# Nanobody variants against an Actinomycetota thioesterase domain-containing protein

The starting design was a nanobody (VHH) modelled against a helix near the N-terminus of its target, a thioesterase domain-containing protein from Actinomycetota. However plausible they seem, the structures and binding effects described here were computed, not measured.

Target sequence: MSDEISAETINLFVAGCFPELGSRCIDIGEEFAVAEYDLTDVARRPGGYISGPDQFRLADGALWFLALSATRQLQEMTVTSELSIRYLRPALGEKLFARAKLDSISRRSVVGSVSLWCDSEEKKVSVAQGTYSLPLA

Starting nanobody: ELQLVESGGGLVQAGGSLTVSCAASGRTSDISVMGWSRQAPGKERELVAVIFKGGSTSYADTVKGRFTISRDNAKNTLYLQMNSLKPEDTAMYYCAAGLEDEPTKVYWGQGTQVTVSG

Structure prediction before any mutation:
Amino acid sequence: MSDEISAETINLFVAGCFPELGSRCIDIGEEFAVAEYDLTDVARRPGGYISGPDQFRLADGALWFLALSATRQLQEMTVTSELSIRYLRPALGEKLFARAKLDSISRRSVVGSVSLWCDSEEKKVSVAQGTYSLPLA
Amino acid sequence: ELQLVESGGGLVQAGGSLTVSCAASGRTSDISVMGWSRQAPGKERELVAVIFKGGSTSYADTVKGRFTISRDNAKNTLYLQMNSLKPEDTAMYYCAAGLEDEPTKVYWGQGTQVTVSG
């Protein structure tokens, strides 16, 4: 991976062209990305928990950050070809995080697995898996 | 405590050239990435060009071959040289920067208006 692609580079890219994403990149590596969901102005479910659709959006964002990091290119995603999520526990907390891990990469796709948590990464609130299509280089 | 101030915008004829500048002050030694975004009336914001700490660059397809981003480290100033300007390049141009130790925060300038007529 080029040293030029970093969490701050990704966040500048998102802010510059897709500010409605709702997620920000905390960290990246060659085979992972960590994201945080912007919970400002997010309506909570009764009991204060974070909704399933918000968790889904964060998982989608984390996979996108993984794709940018793994390809070492700043590009808008073209299409999510598949994303599935399993909700494990109520998402109660002041913060929501996700780690996307690279499962497979080819010239046309990135496949990743995502774990989501509020307080402790060991106590996952949901998990997801998905495939992002890449534009031809 | 990073401040960004754009200048150099104005009115230019289609086919013409213009350079916009962004003066950075404060924590300038911690900058890891800088870029230019633009927003036209009624349009979504578009990231136009990025320059990395190591000097490599990346451009939106809409401006490749016409725009050049550069940075003068001695003056802490970011430039965007815009050639072969088109009416669709009309927009407010914003300078942006990211700091290495604050990866989730993006610093913005106030913008400078570029208007391409003809």

Residues are numbered sequentially along each chain, not by an antibody scheme. In the binder's first complementarity-determining region (CDR1), Ser32 hydrogen-bonded to target Glu8, and Val33 lay against Glu8, Thr9 and Leu12. Phe52 of CDR2 covered target Glu4, Ile5 and Thr9. In CDR3, Ala96, Pro103 and Val106 lined the helix, while Thr104 reached a neighbouring strand.

The framework also took part, with binder Arg45, Glu46, Leu47 and Trp108 gathered around target Gly16. Each step below made a mutation in the parent sequence, meaning the best design up to that point, and was ranked against it.

Step 1. V106I, in CDR3, ranked worse than the parent sequence. Binder Val106 had rested against Asn11 and Ala15 of the target helix, and the isoleucine variant could not be placed on the target with confidence. Isoleucine keeps valine's branched, nonpolar character and adds just one carbon, so the site may have had little room to spare.

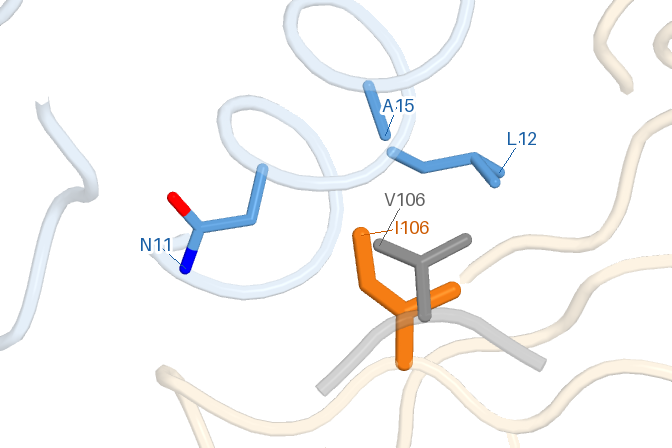
V106I beside target Asn11, Leu12 and Ala15, with the old side chain in gray, the new one in orange and target residues in blue. Throughout, dashed lines are the polar contacts of just the one model drawn; a bond that most other predictions lack is treated as absent in the text.

Step 2. S56F, in CDR2, also ranked worse. The serine had only grazed target Glu4, and no reliable pose emerged with phenylalanine. A large hydrophobic ring was probably a poor neighbour for this acidic loop, although so light an original contact offered little to reason from.

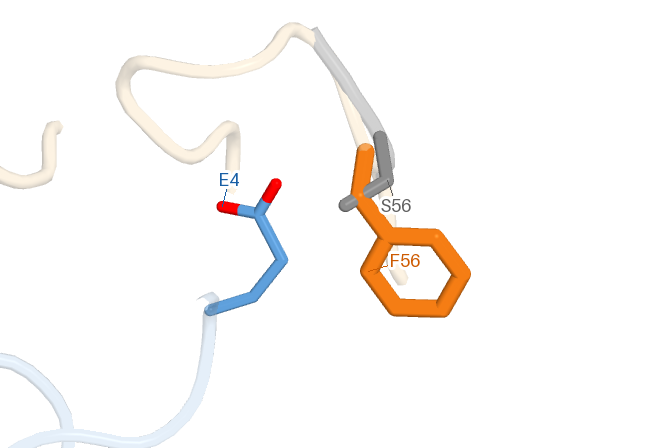
S56F laid onto the earlier design's pose, near target Glu4.

Step 3. With V106K, the design ranked worse. Lysine put a long, charged chain where valine had met target Asn11 and Ala15, and the binding mode became uncertain. Taken with the isoleucine result, this suggested a preference for a compact nonpolar residue, and Val106 stayed.

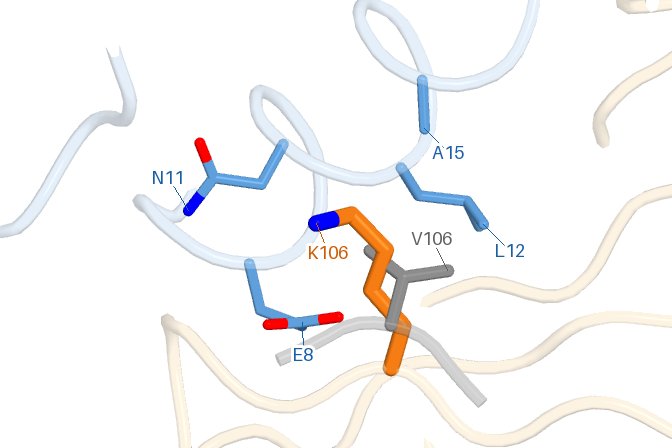
V106K with target Glu8, Asn11, Leu12 and Ala15.

Step 4. The CDR1 mutation S32N ranked worse. Ser32 had both touched target Glu8 and hydrogen-bonded to it, whereas the variant gave no dependable picture of the complex. Asparagine can also donate a hydrogen bond, but its longer amide may not have fitted the spacing that suited a short hydroxyl.

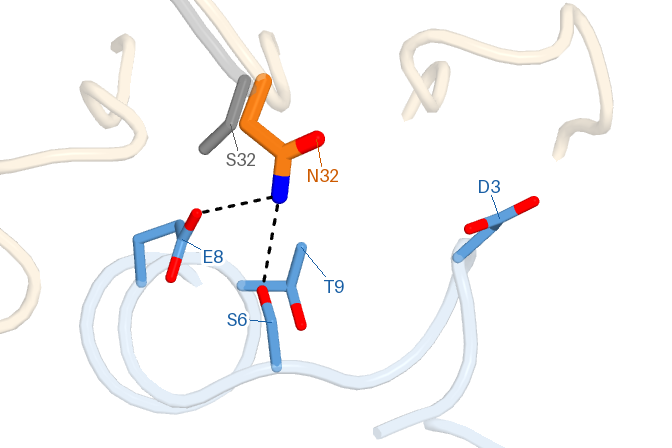
S32N near target Asp3, Ser6, Glu8 and Thr9.

Step 5. P103R, in CDR3, produced a variant that ranked worse. The proline had sat against target Ala7 and Glu8 while its backbone hydrogen-bonded to Asn11. Arginine might seem a natural partner for an acidic surface, yet its contacts could not be established. Losing the ring, which restricts the backbone, may have loosened the loop.

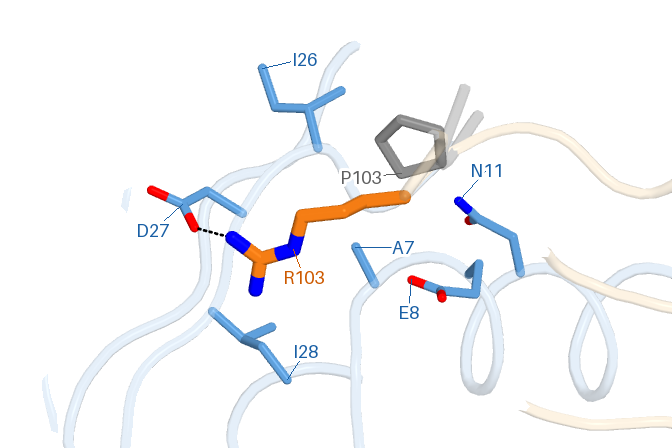
P103R among target Ala7, Glu8, Asn11, Ile26, Asp27 and Ile28.

Step 6. F52G ranked worse than the parent sequence. Glycine removed the whole CDR2 side chain that had covered target Glu4, Ile5 and Thr9, and the nanobody no longer had a well-defined position. Lost nonpolar surface and a more flexible backbone were both reasonable explanations.

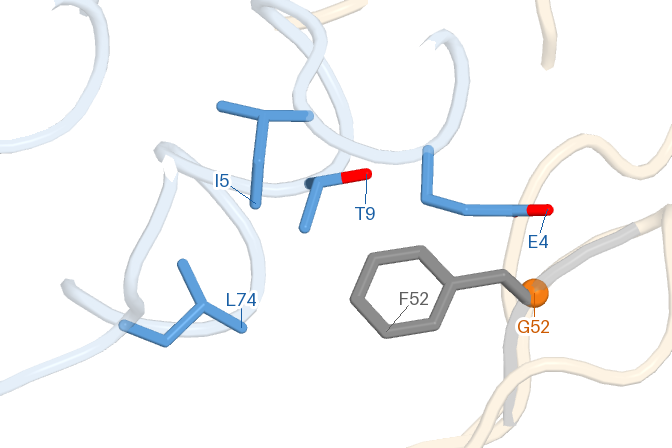
F52G superimposed on the earlier design's pose, with target Glu4, Ile5, Thr9 and Leu74.

Step 7. At the same position, F52N likewise ranked worse. Asparagine offered a small polar amide to the patch the ring had covered, and it too yielded no trustworthy pose. The two results suggested that this site needed some hydrophobic bulk, and the parent sequence was unchanged.

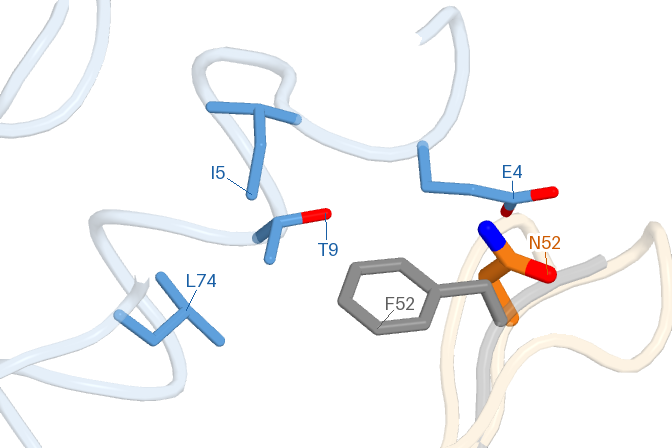
F52N laid onto the earlier design's pose, beside target Glu4, Ile5, Thr9 and Leu74.

Step 8. The design carrying T104I ranked worse. Binder Thr104 had leaned on Arg24 and Ile26 in a target strand. Isoleucine has the same branching and might have paired well with target Ile26, but the modelled complex was too uncertain to show that. Its extra bulk or the missing hydroxyl could have been responsible.

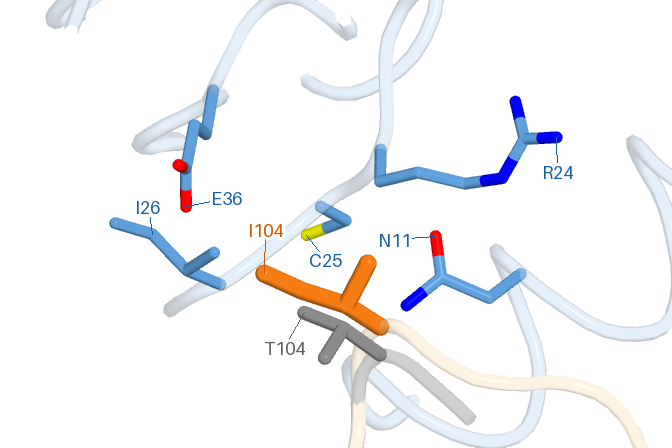
T104I with target Asn11, Arg24, Cys25, Ile26 and Glu36.

Step 9. A96L, at the base of CDR3, ranked worse. Alanine's methyl group had already reached target Leu12, and the leucine variant found no convincing placement. Where so short a side chain makes contact, a longer one probably crowds its partner, even when both are hydrophobic.

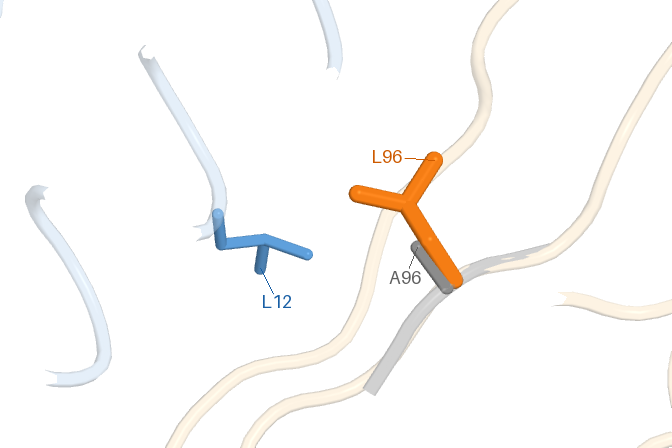
A96L next to target Leu12.

Step 10. G54A left the ranking about the same. Neither glycine nor alanine made a consistent target contact from this CDR2 position. Elsewhere, binder Glu44 no longer sat close to the similarly charged target Glu20, but that brought no evident benefit. The mutation was not carried forward.

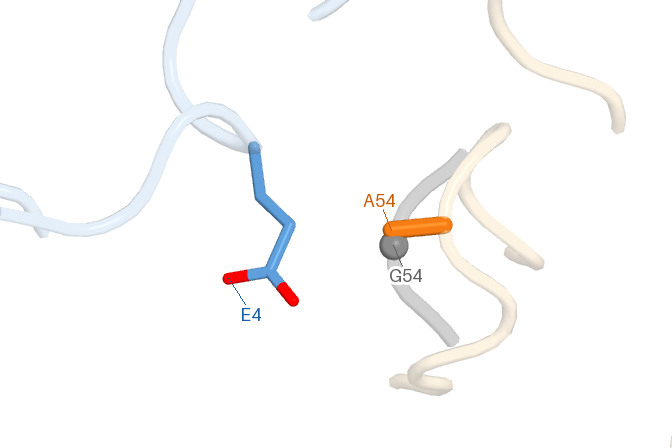
G54A near target Glu4.

Step 11. P103S ranked worse. The proline's contacts with target Ala7, Glu8 and Asn11 gave way to an unresolved binding mode. Because serine is small, excess bulk could not account for both this result and the arginine one. The shape or rigidity of proline itself seemed the likelier requirement.

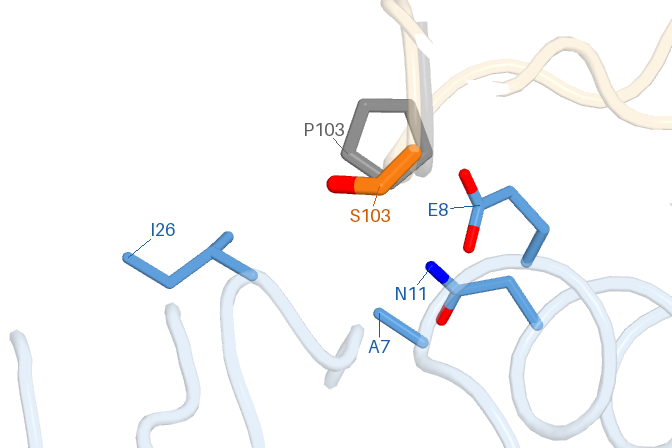
P103S with target Ala7, Glu8, Asn11 and Ile26.

Step 12. After the CDR2 mutation K53N, the design ranked worse. Lys53 had made no lasting contact with the target, and the variant could not be positioned reliably, so the contacts did not explain this result. The starting design remained the parent sequence.

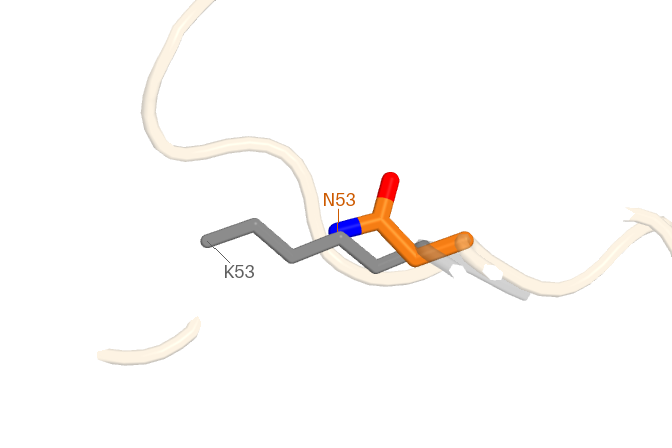
K53N, with no target residue close enough to be drawn.

Step 13. S58Y, in CDR2, ranked better and became part of the parent sequence. Serine had made no steady contact, whereas tyrosine lay against target Phe13, Leu74 and Glu76 and hydrogen-bonded to Glu76. The ring probably helped by reaching a hydrophobic patch beyond serine's range. The framework contacts shifted too: binder Leu47 gained target Cys17 and lost Leu12, while target Gly16 lost its packing with binder Arg45 and its backbone hydrogen bond with binder Glu46.

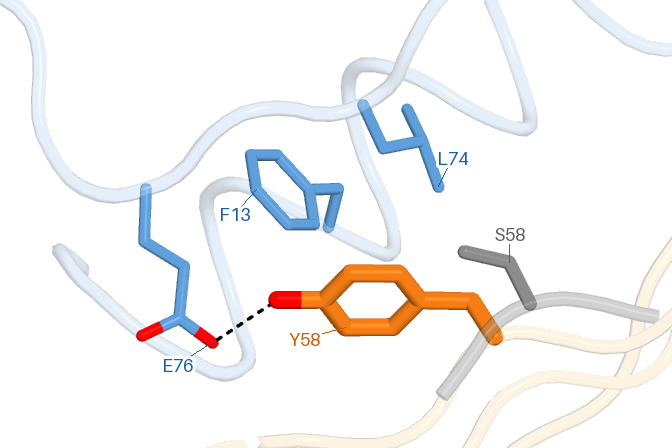
S58Y beside target Phe13, Leu74 and Glu76.

Step 14. P103L ranked far worse than the new parent sequence. Leucine is nonpolar like proline, but no credible pose showed it taking over the contacts with target Ala7, Glu8 and Asn11. Charged, small polar and hydrophobic replacements had now all lost ground, strengthening the inference that the proline ring mattered.

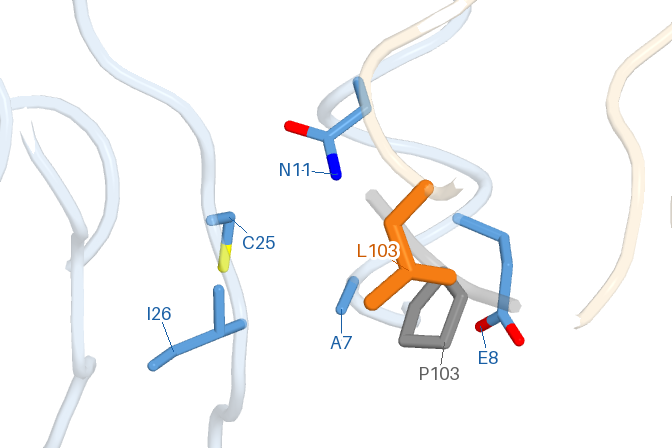
P103L among target Ala7, Glu8, Asn11, Cys25 and Ile26.

Step 15. With V33Y in CDR1, the design ranked far worse. Valine had nestled against target Glu8, Thr9 and Leu12, and the variant's placement was uncertain. Position 58 had apparently offered tyrosine a gap to fill, whereas position 33 already met the helix and probably had no space for a ring.

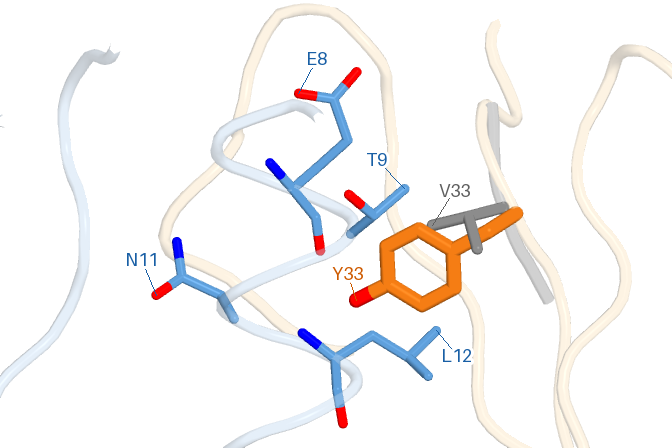
V33Y superimposed on the earlier design's pose, with target Glu8, Thr9, Asn11 and Leu12.

Step 16. The CDR3 mutation E100S ranked better and was kept alongside S58Y. Glutamate and serine each only brushed target Glu8, so the contacts alone did not account for the gain. One possibility was electrostatic: removing a negative charge near Glu8 could ease repulsion without creating any new contact.

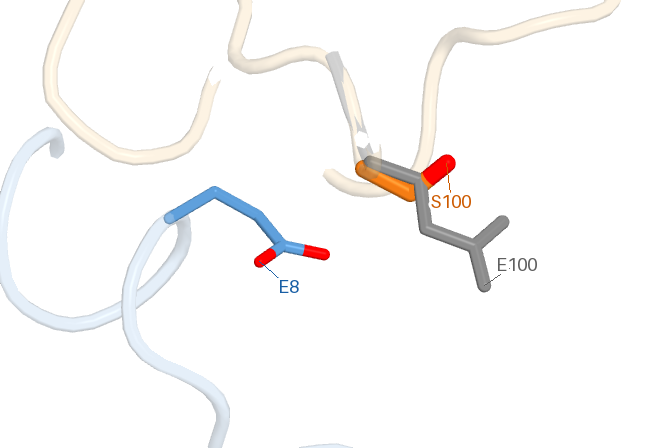
E100S near target Glu8.

Step 17. Y58F ranked about level with the parent sequence, which kept its tyrosine. In this comparison both rings rested on target Phe13 and Leu74, and neither showed the Glu76 hydrogen bond seen earlier. Since phenylalanine lacks only the hydroxyl, the benefit at position 58 most likely came from the ring.

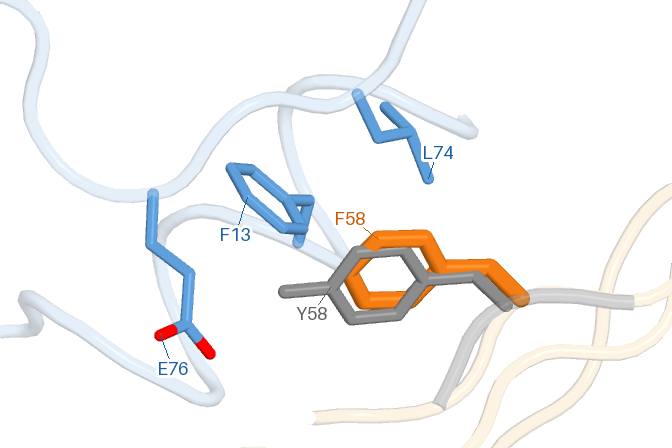
Y58F with target Phe13, Leu74 and Glu76.

Step 18. F52L ranked better and was carried forward. In the parent sequence, Phe52 had touched target Glu4, Ile5, Thr9 and Leu74, whereas leucine met Asp3 and Thr9. The backbones of binder Gly54 and Gly55 gained hydrogen bonds to target Asp3, and binder Val50 gained contact with target Leu12. Leucine may have kept the hydrophobic bulk that glycine and asparagine lacked while letting CDR2 settle against the target's N-terminal loop.

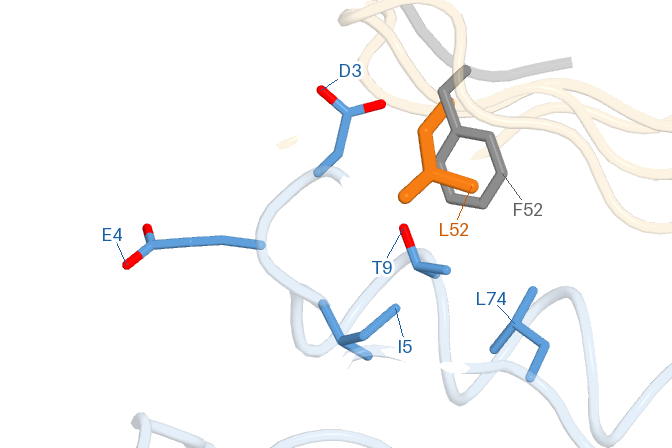
F52L among target Asp3, Glu4, Ile5, Thr9 and Leu74.

The best design of the series combined S58Y, E100S and F52L. It ranked far better than the start, and its interface was predicted with confidence.

Final nanobody: ELQLVESGGGLVQAGGSLTVSCAASGRTSDISVMGWSRQAPGKERELVAVILKGGSTYYADTVKGRFTISRDNAKNTLYLQMNSLKPEDTAMYYCAAGLSDEPTKVYWGQGTQVTVSG

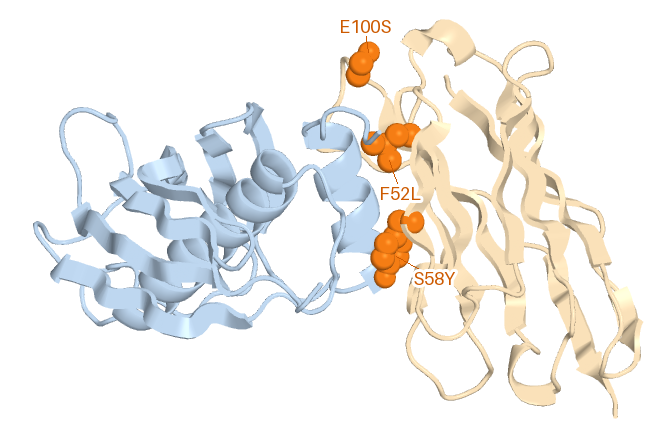
The whole final complex, with the target in pale blue, the binder in pale orange and the side chains that differ from the start as orange spheres.

Overall, the predictions favored a binder that met the target helix with compact side chains. These were Ser32 for the hydrogen bond to target Glu8, Val33 and Ala96 against Leu12, Pro103 against Ala7 and Glu8, and Val106 against Ala15, with Thr104 on the adjacent strand. Framework Arg45, Leu47 and Trp108 contacted the end of the helix, around target Ala15 to Cys17, although their preferences were not tested.

In CDR2, the predictions favored an aromatic ring at position 58 to cover target Phe13 and Leu74, and a medium-sized hydrophobic residue at 52. Small residues followed at 54 to 56, where Gly54, Gly55 and Ser56 hydrogen-bonded to target Asp3 in the final model. At binder position 100, near target Glu8, neutral serine was preferred to glutamate. The changes to avoid, by these rankings, were added bulk at binder positions 32, 33, 56, 96, 104 or 106, glycine or a small polar residue at 52, asparagine at 53, and the loss of Pro103.